Shaping a nanobody against a Sphingomonadaceae lytic transglycosylase

A tryptophan on a helix, surrounded by other nonpolar side chains and several arginines, marks this site on the target, a lytic transglycosylase domain-containing protein from Sphingomonadaceae. All structures and binding outcomes here are computed predictions, not measurements.

The target sequence is: MARTSPALAQEFELARCIRRVAGGRTWLEKTLWGLRDQEGGWNGAQILNSDGSFDLGPLQINSRWISRIAVMTDRPAASVRWWLVHDTCFNVDAARWIFLSGLGPRVDYWRAVGAYHSPTVWRQRMYASGVADRLQRRFGPAIFSSRGRIR

The starting nanobody is: ELQLVESGGGLVQAGGSLTVSCAASGRTSGISYMAWSRQAPGKERELVAGLNFIDFTYYADTVKGRFTISRDNAKNTLYLQMNSLKPEDTAMYYCAARVLTFGSILGSSYYWGQGTQVTVSG

Numbering runs sequentially along each chain, without an antibody scheme. Every substitution is in the binder, and each candidate is compared with its parent, the best design so far.

What happens with S32D in CDR1 and F53E in CDR2? The pair is expected to hurt. In the parent, S32 rests against target S101, and F53 lies against target W65, R68 and W97. The candidate has no reliable placement. Trading an aromatic ring for a charge beside tryptophans is a plausible cost, but either substitution could be responsible.

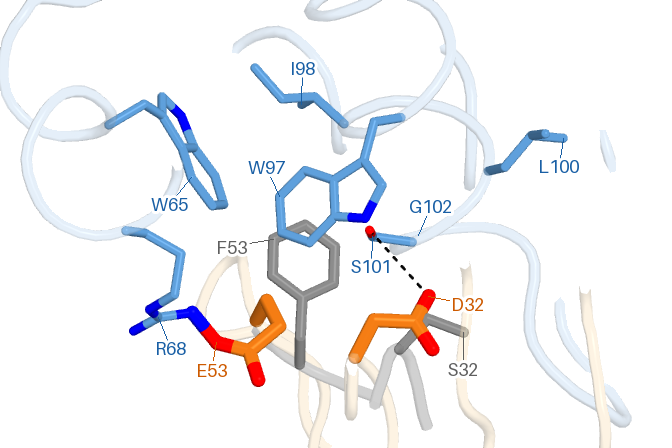
F53E and S32D near target W65, R68, W97 and S101, with old side chains gray, new ones orange and target residues blue. The close-ups each come from a single predicted structure, whose polar contacts are dashed; the discussion ignores those that don't recur across predictions.

How does S32Y fare alongside G103A in CDR3? The modelled interface deteriorates sharply. The parent's S32 meets target S101 and its G103 backbone hydrogen-bonds to target D93, while the candidate's contacts are uncertain. Both substitutions enlarge small residues, so crowding is possible at either position.

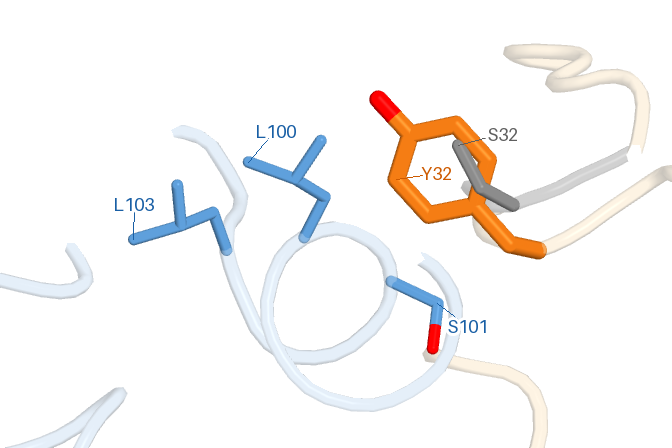
S32Y beside target L100, S101 and L103.

Does I105V in CDR3 matter? It is expected to make little difference, and the parent stays. The backbone of I105 hydrogen-bonds to target R25, whereas the shorter valine only grazes target R20, G23 and R96. That bond appears dispensable.

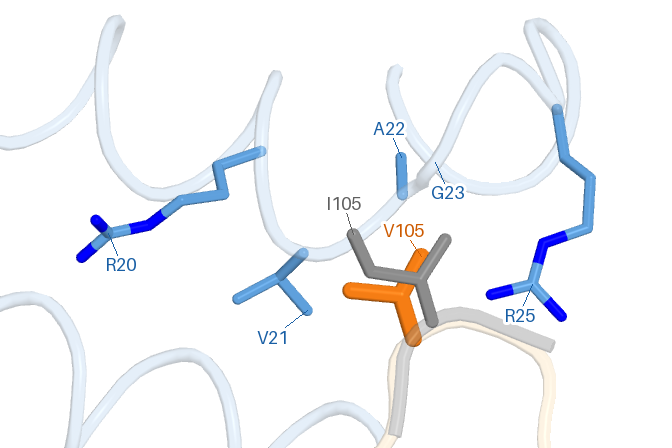
I105V near target R20, G23 and R25.

What if S32D is paired with G50D in CDR2? The modelled interface deteriorates. The parent's S32 touches target S101, G50 has no lasting target contact, and neither aspartate can be placed with confidence. Carboxylates are costly to shield from water, which may matter at either position.

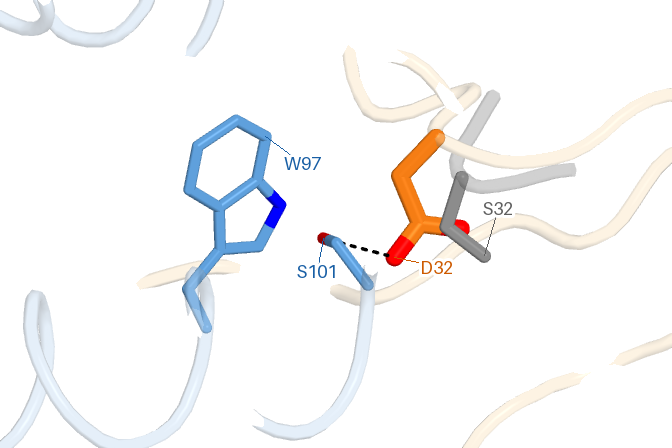
S32D beside target W97 and S101.

What does S32Y do alone? It is expected to hurt badly. Serine's contact with target S101 gives way to an uncertain arrangement, suggesting too little room for a tyrosine ring. S32Y is therefore enough to cause a large loss without G103A.

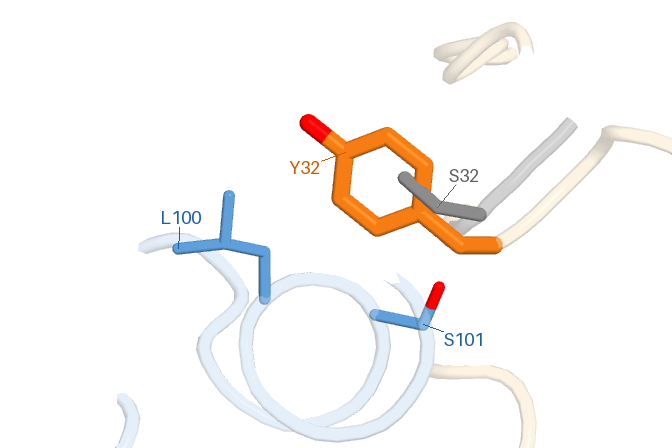
S32Y next to target L100 and S101.

How do F53D and the CDR3 substitution F102Y work together? The modelled interface deteriorates severely. The parent's F53 lies against target W65, R68 and W97, while F102 fills a largely nonpolar pocket of target I69, M72, T73, F90, D93, A94 and W97. No dependable arrangement emerges for the candidate. The new charge, the added hydroxyl or both may suit these surfaces poorly.

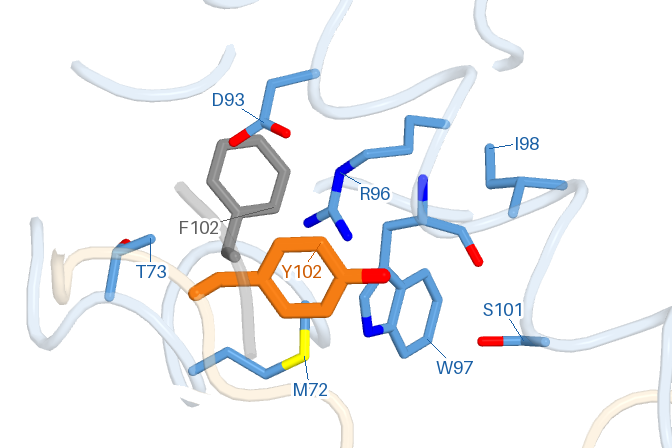
F102Y laid onto the parent's pose, near target M72, T73, D93 and W97.

What follows from N52D in CDR2? This substitution is expected to hurt greatly. N52 hydrogen-bonds to the backbone of target G102, and the aspartate version cannot be reliably positioned. The side chains are similar in shape, but aspartate lacks the amide's hydrogen-bond donor and adds a charge, probably a poor match for backbone carbonyls.

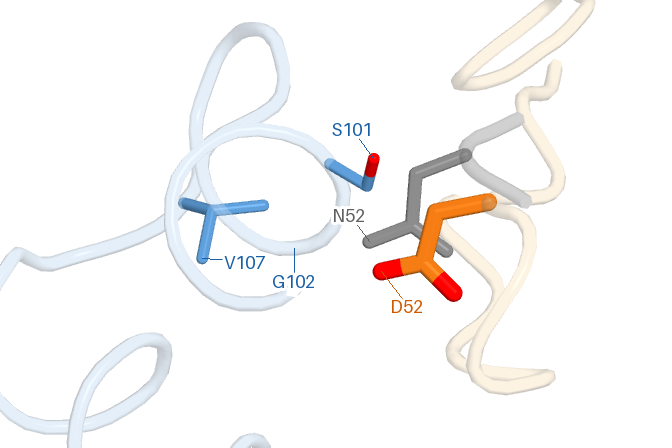
N52D near target S101, G102 and V107.

And S108E in CDR3? The modelled interface improves greatly, and this candidate becomes the parent. Neither serine nor glutamate holds a steady target contact here. Elsewhere, binder N52 gains a hydrogen bond to the backbone of target G104, and binder F56 meets target V107. The backbone bonds from binder L100 to target W97 and from binder I105 to target R25 disappear. The binder may settle differently, but direct contacts do not explain the gain.

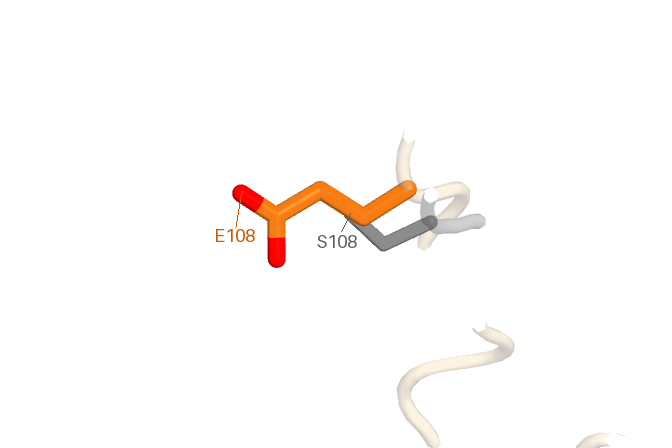
S108E, with no target residue close enough to be drawn.

Does S29L in CDR1 change anything? The modelled interface holds about level, so the parent is kept. S29 touches target M72 and bonds through its backbone to target R68. Leucine only brushes target V71 and M72, and binder S32 loses contact with target S101. The extra nonpolar bulk seems to find nothing to fill.

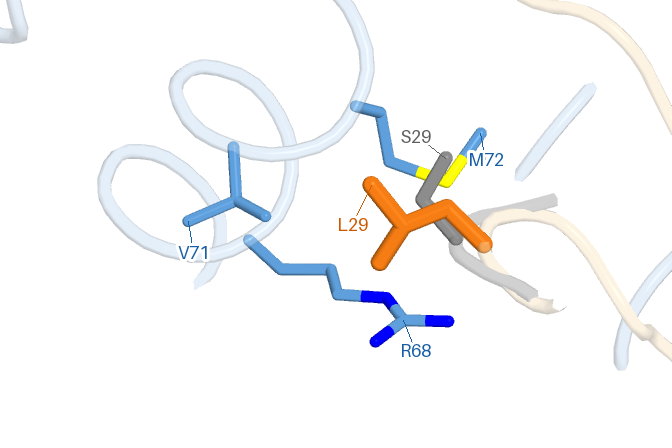
S29L near target R68, V71 and M72.

What about N52S? It is expected to hurt. In this parent, N52 hydrogen-bonds to the backbone of target S101, G102 and G104, while serine scarcely reaches S101. Serine can donate a hydrogen bond, but it is probably too short to stand in for the amide.

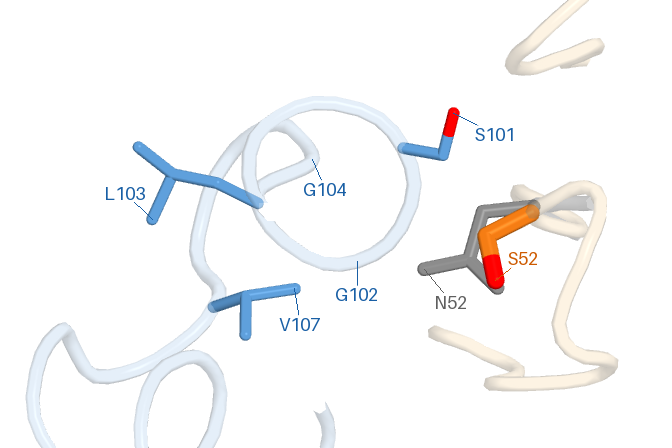
N52S beside target S101, G102 and G104.

How does G103N compare? No real change is expected, and glycine stays. Asparagine keeps the backbone hydrogen bond to target D93, although binder S29 loses its bond to target R68. Since the D93 contact uses the binder's main chain, it apparently does not require glycine.

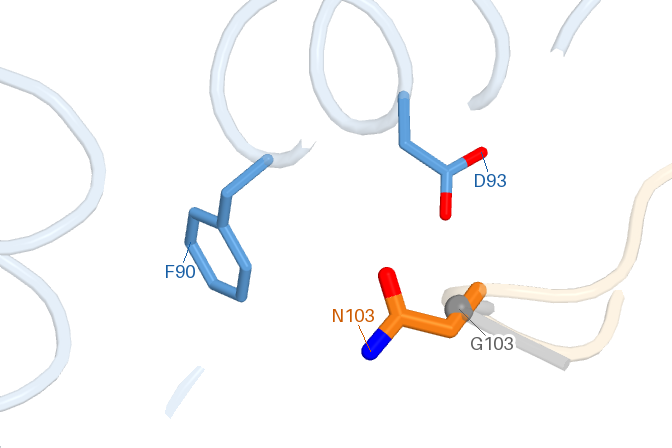
G103N near target F90 and D93.

What comes of combining N52Y and F102Q? The modelled interface deteriorates steeply. In the parent, N52 bonds to the target backbone and F102 occupies the pocket by target W97, but the candidate has no trustworthy position. Tyrosine may be too bulky and glutamine too polar, though their effects cannot be separated.

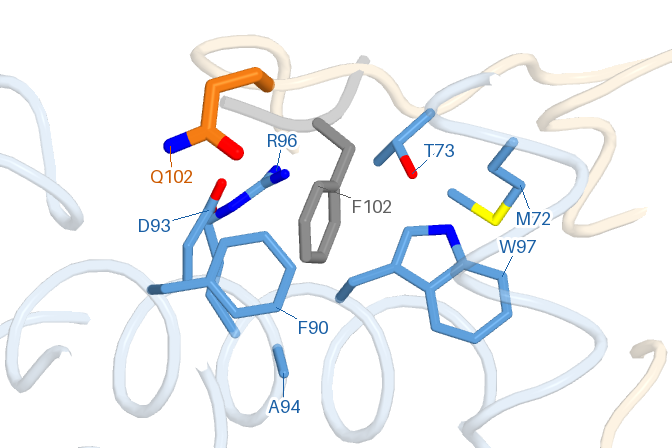
F102Q laid onto the parent's pose, among target M72, F90, D93 and W97.

How about Y33M in CDR1 with F102R? Together they are expected to hurt severely. The parent's Y33 lies on target G104 and P105, and F102 sits in its pocket; where the replacements would lie is unclear. Burying arginine's charge is a likely penalty, but losing the tyrosine ring against proline could also contribute.

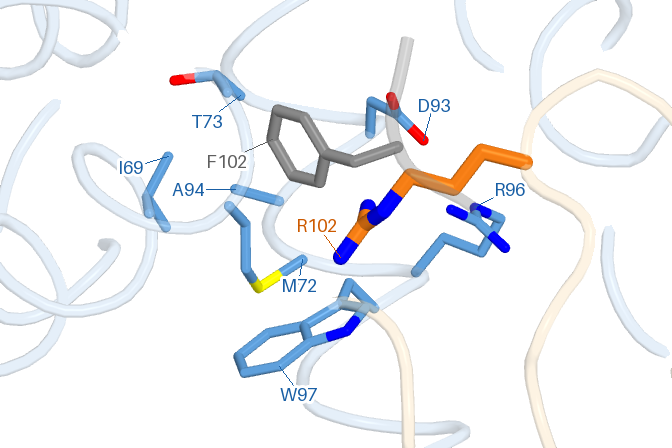
F102R laid onto the parent's pose, among target I69, M72, D93 and W97.

What is the effect of F53D by itself? The modelled interface deteriorates drastically. F53 contacts target W65, R68, W97 and S101, and with aspartate the binder finds no convincing fit. Despite the nearby arginine, this patch seems to prefer a broad nonpolar face to an acid, consistent with the earlier pairs containing F53E or F53D.

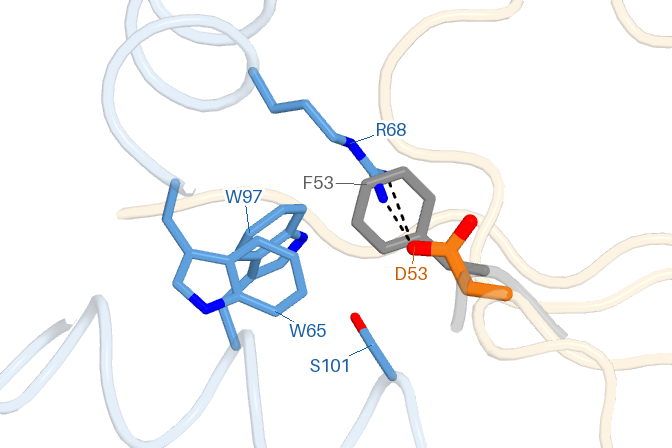
F53D beside target W65, R68, W97 and S101.

What do D55G in CDR2 and S109Y in CDR3 do together? They are expected to help, and both pass into the new parent. Neither position keeps a target contact before or after, so contacts leave the result unexplained. Altered loop shape or charge might contribute, and neither substitution can take the credit alone.

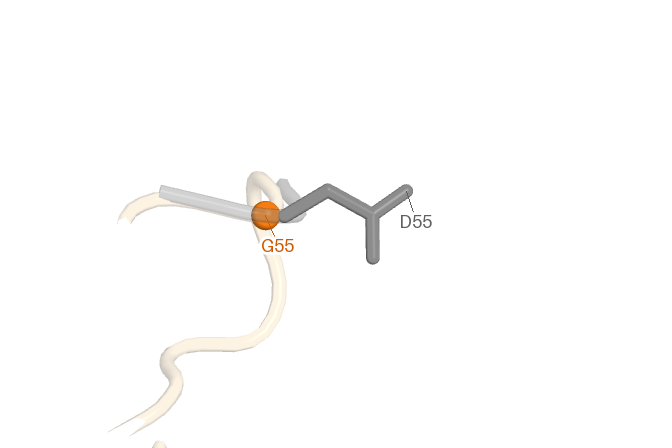
D55G, with no target residue near enough to be shown.

What does I54F in CDR2 do? The modelled interface improves, and the substitution is kept. Isoleucine contacts target W65, S101 and G102. Phenylalanine retains these and also reaches target I98, suggesting that the larger ring fills this surface more completely.

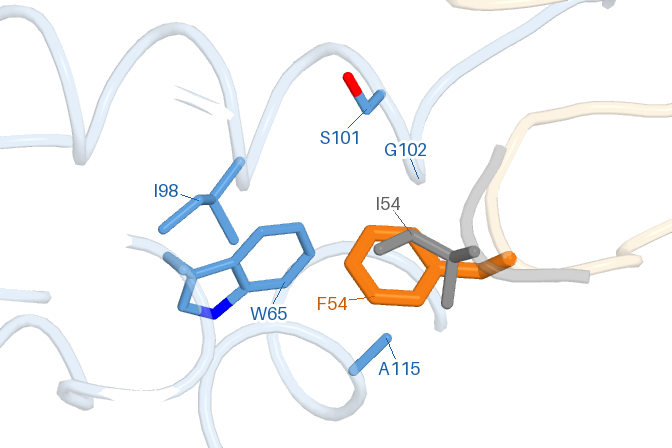
I54F near target W65, I98, S101 and G102.

The best design overall carries I54F, D55G, S108E and S109Y. Its interface is confidently predicted and ranks far above that of the start. Its sequence is: ELQLVESGGGLVQAGGSLTVSCAASGRTSGISYMAWSRQAPGKERELVAGLNFFGFTYYADTVKGRFTISRDNAKNTLYLQMNSLKPEDTAMYYCAARVLTFGSILGEYYYWGQGTQVTVSG

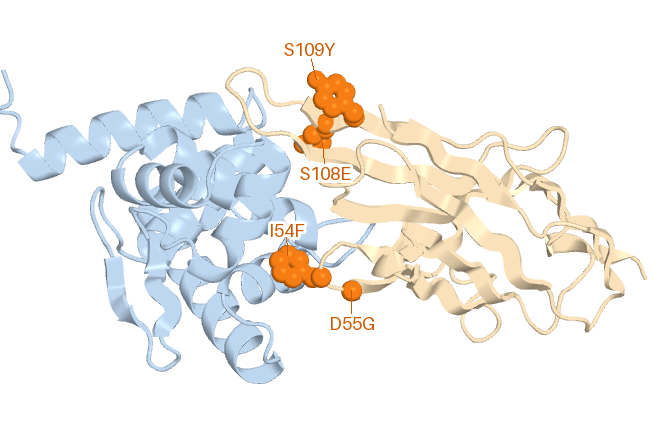
The whole final complex, with the target pale blue, the binder pale orange and side chains that differ from the start as orange spheres.

The predictions favor a binder with an aromatic core: F102 in the pocket between the target's helices, F53 against target W65 and W97, and F54 reaching target I98. F102 is only ever replaced alongside another substitution, so its case rests partly on its contacts. Beside this core, they favor asparagine at binder position 52, bonding to the target backbone, and a small residue such as serine at 32. Binder Y33, F56, Y58 and R98 add contacts along the target loop from L103 to V107.

Glutamate at binder position 108 is also favored. It forms a salt bridge with target R25 in the final model, although that contact is not evident when the substitution first appears. Binder G55 and Y109 are favored as a pair, while positions 29, 103 and 105 tolerate the single substitutions tried. The predictions argue against an acid at 53, aspartate or serine at 52, a bulky ring at 32 and, less certainly, polar or charged groups at 102.